User: Which surface of the target does the binder cover? The target is a DUF5678 domain-containing protein from the DPANN group, and the binder is an antibody Fv.

Target: MEQSQELELLNGFEKDSAWFHEHINKLRGEGFTGRFVAIKGSKPIASGEKMDSVIKEIEKIGENPSFIFIEFVHPEGYTLIL

Starting binder: VH: QVQLQESGPGLVKPSETLSLTCTVSGGSLFGNRYYWGWIRQPPGKGLEWIGSIDYSGTTYYNPSLKSRVTISVDTSKNQFSLKMNSMTAADTAVYYCARLFELPHESSDDFNELSVSYWGQGTLVTVSS VL: QSALTQPPSVSGAPGQRVAISCTGSSANIGAGYSVHWYQQLPRTAPKLLIYGNSARRSGVPDRFSGSQSGTSASLVITGLQPEDEADYFCQSWDSSLNALVFGTGTKVTVL

Backbone model:
Amino acid sequence: MEQSQELELLNGFEKDSAWFHEHINKLRGEGFTGRFVAIKGSKPIASGEKMDSVIKEIEKIGENPSFIFIEFVHPEGYTLIL
Amino acid sequence: QVQLQESGPGLVKPSETLSLTCTVSGGSLFGNRYYWGWIRQPPGKGLEWIGSIDYSGTTYYNPSLKSRVTISVDTSKNQFSLKMNSMTAADTAVYYCARLFELPHESSDDFNELSVSYWGQGTLVTVSS
Amino acid sequence: QSALTQPPSVSGAPGQRVAISCTGSSANIGAGYSVHWYQQLPRTAPKLLIYGNSARRSGVPDRFSGSQSGTSASLVITGLQPEDEADYFCQSWDSSLNALVFGTGTKVTVL
Repeated sequence: MEQSQELELLNGFEKDSAWFHEHINKLRGEGFTGRFVAIKGSKPIASGEKMDSVIKEIEKIGENPSFIFIEFVHPEGYTLIL
Repeated sequence: QVQLQESGPGLVKPSETLSLTCTVSGGSLFGNRYYWGWIRQPPGKGLEWIGSIDYSGTTYYNPSLKSRVTISVDTSKNQFSLKMNSMTAADTAVYYCARLFELPHESSDDFNELSVSYWGQGTLVTVSS
Repeated sequence: QSALTQPPSVSGAPGQRVAISCTGSSANIGAGYSVHWYQQLPRTAPKLLIYGNSARRSGVPDRFSGSQSGTSASLVITGLQPEDEADYFCQSWDSSLNALVFGTGTKVTVL
């Protein structure tokens, strides 16, 4: 069980990354601009201005930060995203 | 889709410093478990890891190159960079910027379980007078 | 001497099985560090195929498989296709060199 989860970690993070990229404007509209956001199951589960804050929030809800995708919601125009 | 693009001069004179920049688009430098690195490949030859940097600024260098390599990050431009001093003809290679992904490892610091999840297109750097 | 050694070339006819060895030491694969595999098509950047010894990257066909035993690892391609003609590299960590190390590379030729 845990072995399978570790072997799927990169693939899972890439799926979450694709979701994040596709929905970044929605996240901006929800007030996440300039924050780190933890994603699980195609939804934000924690956020904060610093990575450490997000990790603590993930731990508070009973998740393991090592297996949770976290990314920075950059301001619009910061990257050339299609 | 995260994309990595190298930029910098394609020609460097012997003894001069190589300076390359990698621009990251479609994603941020600030993901957990990501390291940002440089790998080179002499024409027709194998791959050599140069070094990596995490989002906090901690650097990890191939000991064979450490004395002449500096990797840095510019978070405001979503870029990371390579400087390599004292270039010689042996340093002629295609230089790739890369995103490395950390796998969990039970008993060690996390750096040593890295795979290279994204590669830039590569840029040829020739060292010639 | 390279820390990870691969045969310079292997070949097979379409539909056949080829295997690429990655021979390491007690300082790398034998120390339990995972092996990752990359495909490099001509004049392109490498791309990750297999990570963590045996996990296929999303989108990689299941005819690619990886395994590790002792101080060595293997990439197997079954049902060989013309588009599999490429260079293949293994990669791991080497504790004696304190470095990420890549294998010497194997050219796969489809006959």

Reply: The site spans a helix near the target's N-terminus, a strand near its C-terminus and neighbouring loops, although the starting design has no reliable pose. Every structure and outcome here comes from computational prediction, not measurement. Residues are numbered sequentially along each chain, not by an antibody scheme.

User: Is the heavy F101G variant a stronger binder?

Reply: No, it is predicted to be weaker. Glycine removes an aromatic side chain from CDR-H3, but with neither design reliably placed, contacts cannot explain the result.

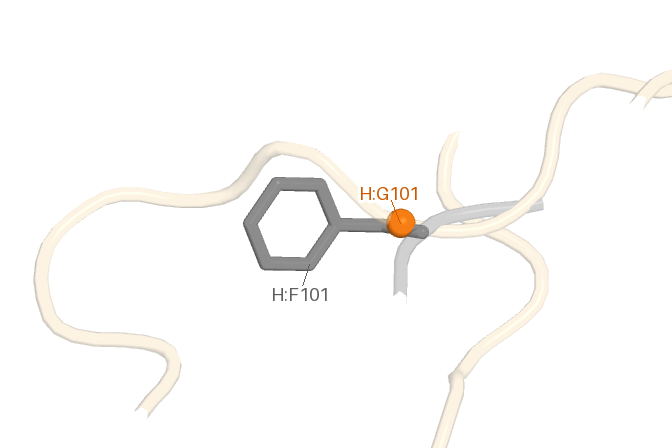
Heavy F101G, with the old binder laid onto the new pose and no target residue near enough to draw; close-ups show old side chains gray, new ones orange and target residues blue. These views use one predicted model apiece and draw its polar contacts as dashes; some don't hold up in repeat predictions, and the text doesn't count them.

User: Describe the binding consequence of heavy Y55L/F101W.

Reply: None, as predicted. CDR-H2 loses a ring and CDR-H3 gains a larger one, yet the pose stays uncertain. The starting design remains the running best.

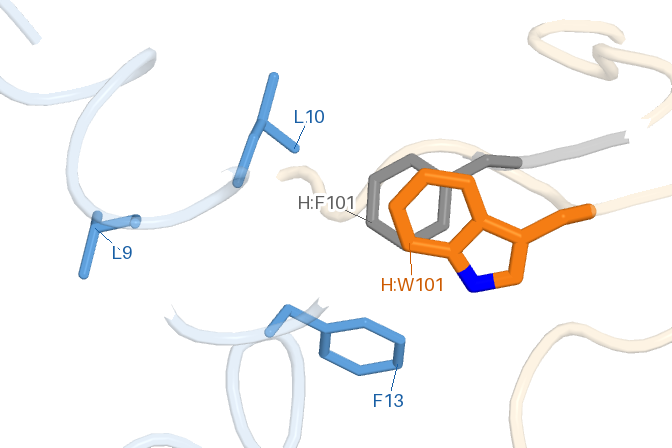
Heavy F101W beside target Leu9, Leu10 and Phe13.

User: Does heavy Y34R bring about stronger binding than that of the running best?

Reply: Yes, far stronger binding is predicted, and a defined pose emerges. Arg34, in CDR-H1, lies against target Phe69, hydrogen-bonds to the backbone of Ile70 and forms a salt bridge with Glu71. Its long, positive side chain probably anchors the loop to this strand in a way tyrosine cannot. This variant becomes the running best.

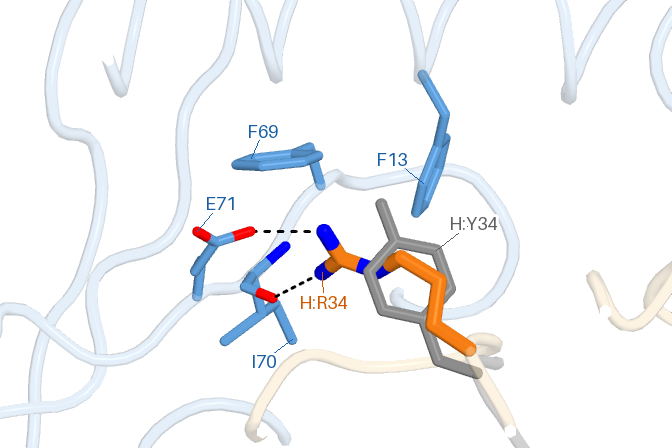
Heavy Y34R with target Phe13, Phe69, Ile70 and Glu71.

User: After heavy G27M/H105Y, does the binder bind more or less avidly?

Reply: Much less avidly, the prediction suggests. In the running best, Gly27 of CDR-H1 only grazes target His21, Glu71 and Leu80, and His105 of CDR-H3 has no lasting contact. The variant has no dependable pose. Altered loop shapes could be responsible, but neither substitution can be singled out.

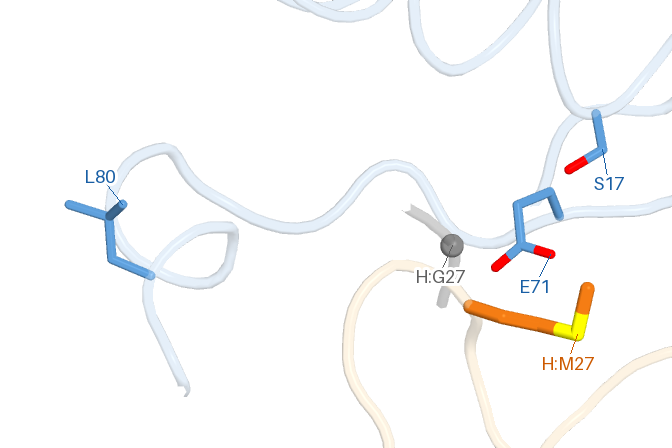
Heavy G27M with target Ser17, Glu71 and Leu80.

User: Is the light Y51D variant a stronger binder?

Reply: No, it is modelled as far weaker. Framework Tyr51 rests against target Leu7, Leu10 and Asn11, hydrogen-bonding to the backbone of Leu7 and to both the backbone and side chain of Asn11. With aspartate the pose becomes uncertain, plausibly because a short, charged group cannot cover those leucines.

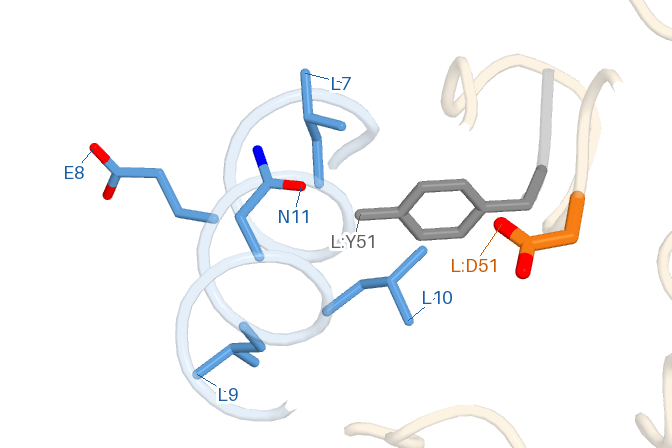
Light Y51D beside target Leu7, Leu10 and Asn11.

User: What does heavy Y118M do to binding?

Reply: Decline, by prediction. Tyr118 in CDR-H3 leans on target Glu14 and hydrogen-bonds to it, whereas methionine makes no stable contact. The missing hydroxyl, a good partner for a carboxylate, likely matters.

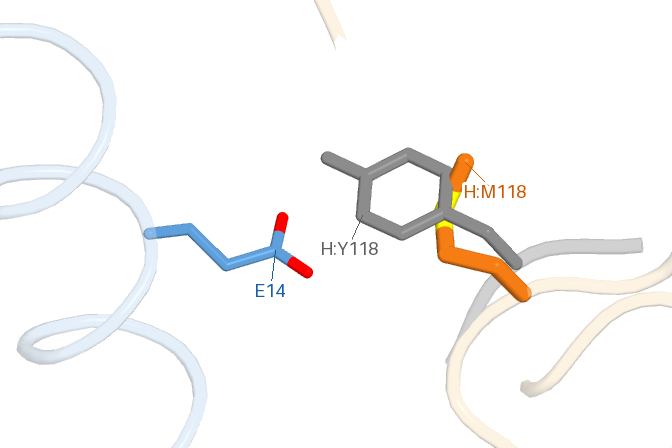
Heavy Y118M with target Glu14.

User: Does heavy P104F bring about stronger binding?

Reply: No, predicted binding weakens sharply. Pro104 in CDR-H3 nestles against target Glu6, Leu9, Ser66 and Phe67, while the larger phenylalanine only brushes Glu6 and Leu9. Proline's compact ring and restricted backbone probably shape the loop to fit here.

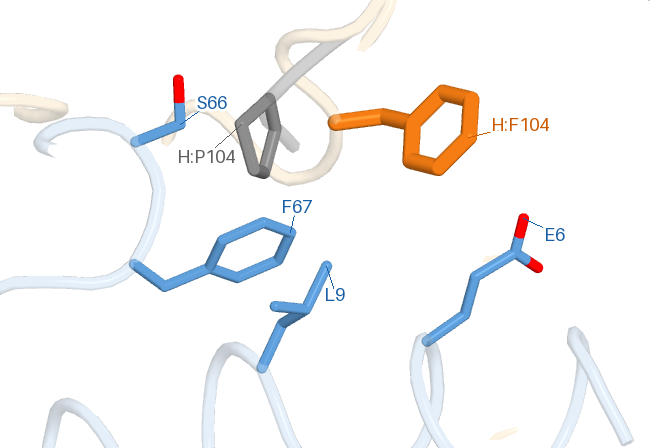
Heavy P104F among target Glu6, Leu9, Ser66 and Phe67.

User: After heavy G27K/S28K, is binding more or less avid?

Reply: Far less avid, as computed. Gly27 has only glancing contacts, but its neighbour Ser28 sits against target Glu71, bonds to it through the backbone and hydrogen-bonds to His74. With the lysines no clear pose remains. Positive charge near Glu71 is apparently not enough, and the long side chains may crowd the strand.

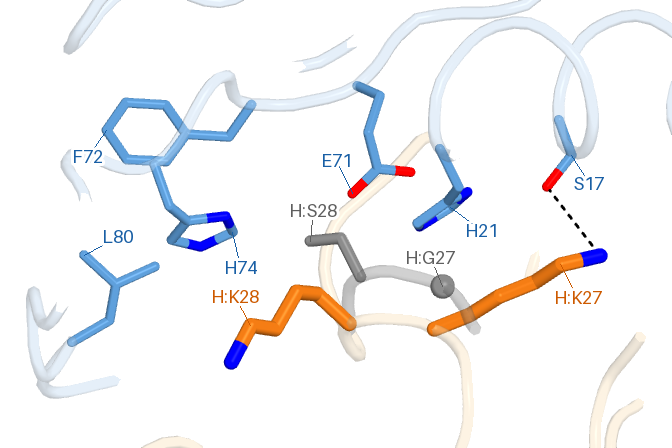
Heavy G27K/S28K near target His21, Glu71, Phe72 and His74.

User: Is the heavy R99V/F101L variant a stronger binder?

Reply: No, it is expected to be much weaker. In CDR-H3, valine gives up Arg99's salt bridge with target Glu14. Leucine keeps Phe101's packing on target Leu10 and Phe13 but misses Leu9. Light Tyr51 and Arg56 also lose backbone-mediated hydrogen bonds to target Asn11. The hold on the helix seems to loosen broadly, though the substitutions' shares are unknown.

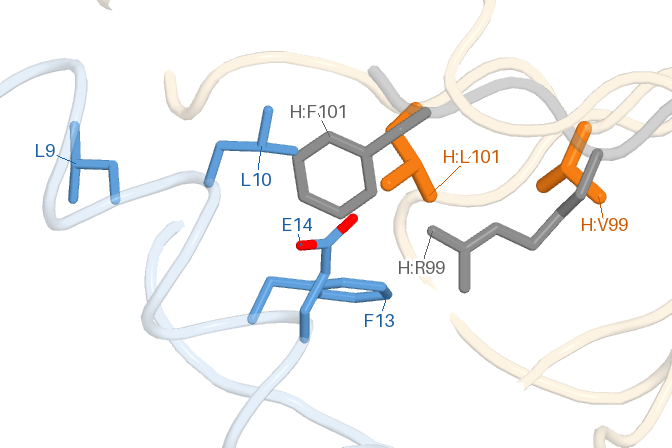
Heavy R99V/F101L with target Leu9, Leu10, Phe13 and Glu14.

User: Give the binding consequence of heavy S28W/P104W.

Reply: Decline, and a large one in the prediction. Tryptophans replace the serine by target Glu71 and His74 and the proline by Leu9 and Phe67, leaving no trustworthy pose. Since phenylalanine at 104 is already costly alone, this says little about position 28.

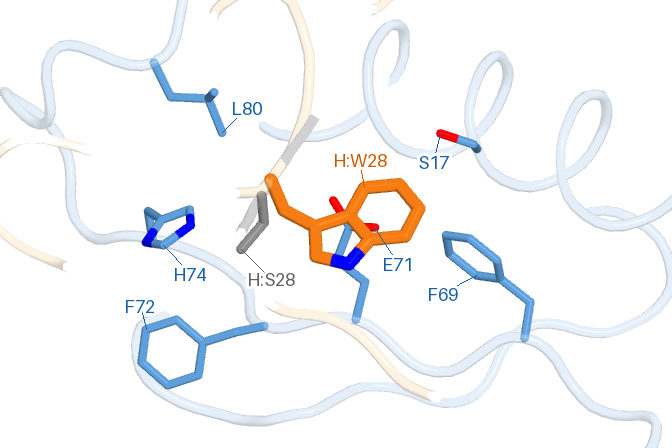
Heavy S28W, with the variant laid onto the earlier design's pose, near target Glu71, Phe72 and His74.

User: Does heavy S115T bring about stronger binding than that of the running best?

Reply: Yes, stronger binding is predicted. Serine and threonine alike only skim target Leu10 from this CDR-H3 position. Elsewhere, heavy Arg34 gains contact with target Phe13, while heavy Asn78 leaves Leu80 and heavy Pro104 leaves Phe67. The Arg34 and Asn78 shifts also occur in weaker variants, so contacts do not explain the gain. S115T joins Y34R in the running best.

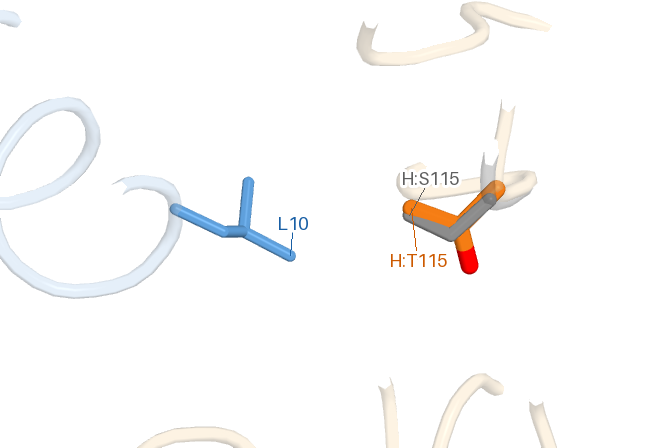
Heavy S115T beside target Leu10.

User: After heavy G31P, does the binder bind more or less avidly?

Reply: Much less avidly, it seems from the prediction. Gly31 in CDR-H1 lightly touches target Met51, Ile70 and Glu71. Proline packs against Ile70, but the pose moves: heavy Phe30 loses its backbone hydrogen bond with target Phe72, and heavy Asn32 leaves Met51. The loop probably needs a backbone shape that proline forbids.

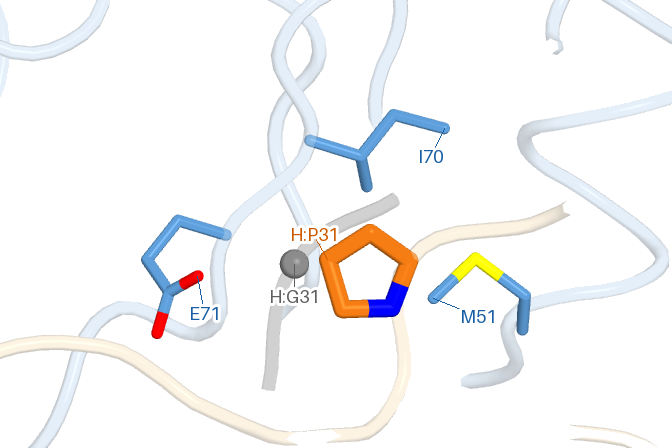
Heavy G31P with target Met51, Ile70 and Glu71.

User: Is the heavy G27F/F30R variant a stronger binder?

Reply: No, it is computed to be weaker. Phe27 makes firmer contact than glycine did, against target Ser17 and His21. Arg30 keeps the packing on target Phe36 and Phe72 and the backbone bond with Phe72, but loses His74. Heavy Asn32 and Arg33 also lose packing on the helix. A charge may suit this aromatic patch poorly, although bulk at 27 could equally be the cause.

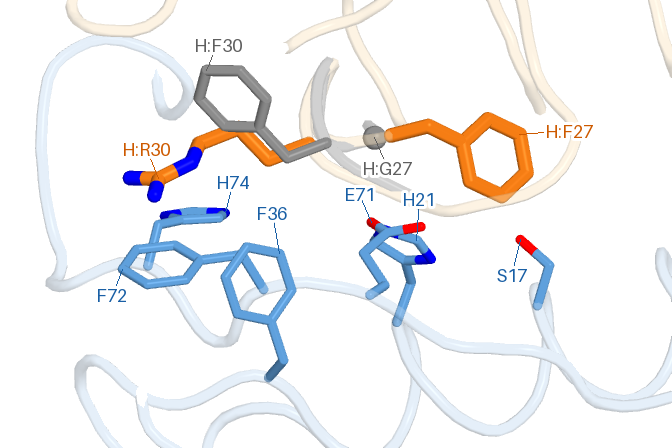
Heavy G27F/F30R with target Ser17, His21, Phe36, Phe72 and His74.

User: Describe the binding consequence of heavy G26A/F30M.

Reply: Improvement, according to the prediction. Ala26 grazes target His21 just as glycine does. Met30 retains phenylalanine's contacts with target Phe36, Phe72 and His74, including the backbone bond. Heavy Tyr55 now reaches target Phe36, while heavy Arg34 lets go of Phe13. Flexible, nonpolar methionine may settle better among the rings, but neither substitution is tested alone. Both enter the running best.

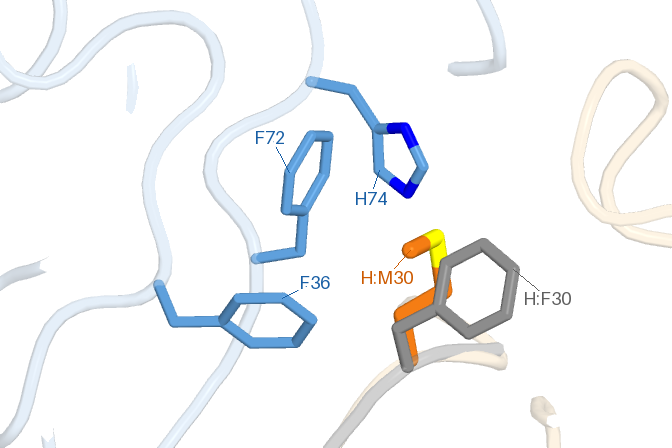
Heavy F30M with target Phe36, Phe72 and His74.

User: Does heavy F101Y bring about stronger binding?

Reply: No, modelled binding weakens. Tyrosine keeps target Leu10 and Phe13 but loses Leu9. Heavy Arg33 also loses Leu9 and a hydrogen bond to target Ser66, while picking up Phe67. The added hydroxyl probably fits this nonpolar patch poorly and disturbs its neighbours.

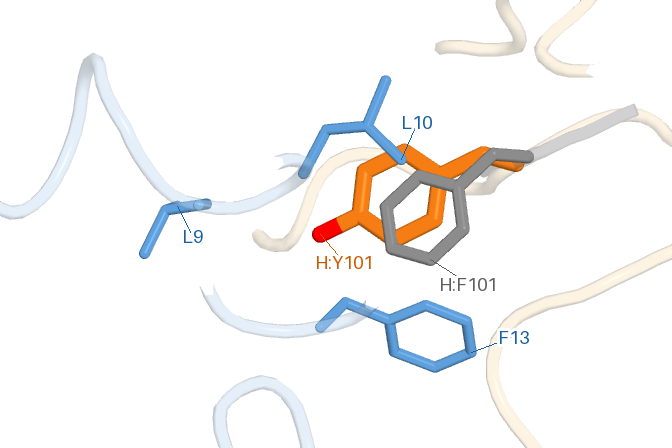
Heavy F101Y with target Leu9, Leu10 and Phe13.

User: After light Y51R/R57K, is the target bound more or less avidly?

Reply: Less avidly, the prediction indicates. Arg51 keeps target Leu10 and a hydrogen bond to Asn11 and adds a salt bridge with Glu14, but loses Leu7. In CDR-L2, Lys57 gives up arginine's packing on Leu10 and its bridge to Glu14. The pose shifts, and heavy Arg99 loses its own Glu14 bridge. The new charge pair apparently cannot repay these losses.

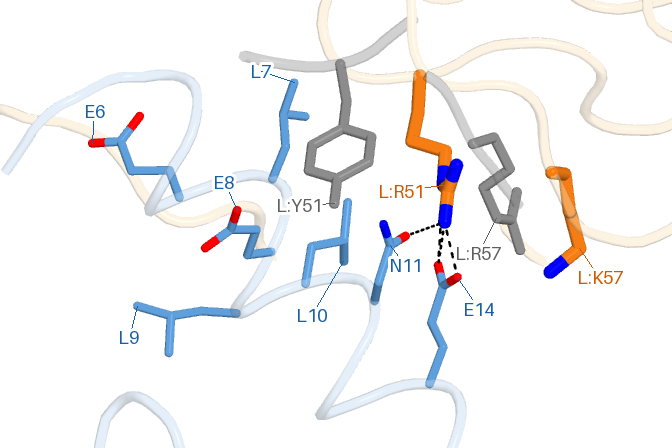
Light Y51R/R57K with target Leu7, Leu10, Asn11 and Glu14.

User: Is the heavy R34H variant a stronger binder?

Reply: No, it is predicted to be far weaker. Histidine keeps none of arginine's contacts with target Phe69, Ile70 and Glu71. Heavy Ser28 also loses its hydrogen bond to His74, and heavy Met30 its backbone bond with Phe72. Shorter and mostly neutral, histidine seems, like the original tyrosine, unable to anchor CDR-H1.

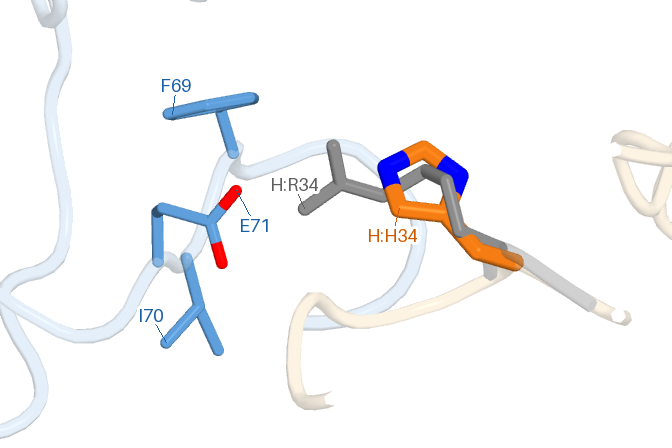
Heavy R34H with target Phe69, Ile70 and Glu71.

User: Which design is best overall, and what does this target want from a binder?

Reply: The best carries heavy G26A/F30M/Y34R/S115T. It has a confidently modelled interface and is predicted to bind far better than the start.

Final binder: VH: QVQLQESGPGLVKPSETLSLTCTVSAGSLMGNRRYWGWIRQPPGKGLEWIGSIDYSGTTYYNPSLKSRVTISVDTSKNQFSLKMNSMTAADTAVYYCARLFELPHESSDDFNELTVSYWGQGTLVTVSS VL: QSALTQPPSVSGAPGQRVAISCTGSSANIGAGYSVHWYQQLPRTAPKLLIYGNSARRSGVPDRFSGSQSGTSASLVITGLQPEDEADYFCQSWDSSLNALVFGTGTKVTVL

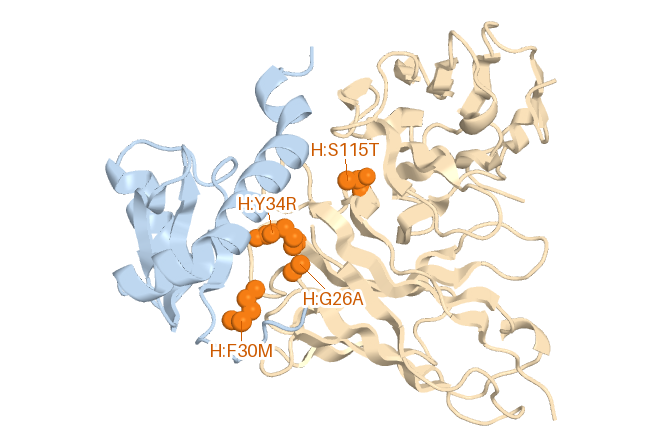
The whole final complex, with the target pale blue, the binder pale orange and side chains that differ from the start as orange spheres.

Along the target's strand, the predictions favor arginine at heavy 34 to meet Glu71 and glycine at heavy 31, which appears to let heavy Met30 and Asn32 pair with the target backbone. The best design has a nonpolar side chain at heavy 30 against target Phe36 and Phe72, with small residues at heavy 27 and 28, although the evidence there comes from paired substitutions.

On the helix, they favor heavy Phe101 over target Leu9, Leu10 and Phe13, compact heavy Pro104 by Leu9 and Phe67, and light Tyr51 against Leu7, Leu10 and Asn11. Target Glu14 is met by heavy Arg99, heavy Tyr118 and light Arg57. Threonine is preferred to serine at heavy 115, for unclear reasons.

The predictions argue against bulk at heavy 27, 28 or 104, proline at heavy 31, a hydroxyl on the ring at heavy 101, charge at light 51, and removing the partners of target Glu14 and Glu71.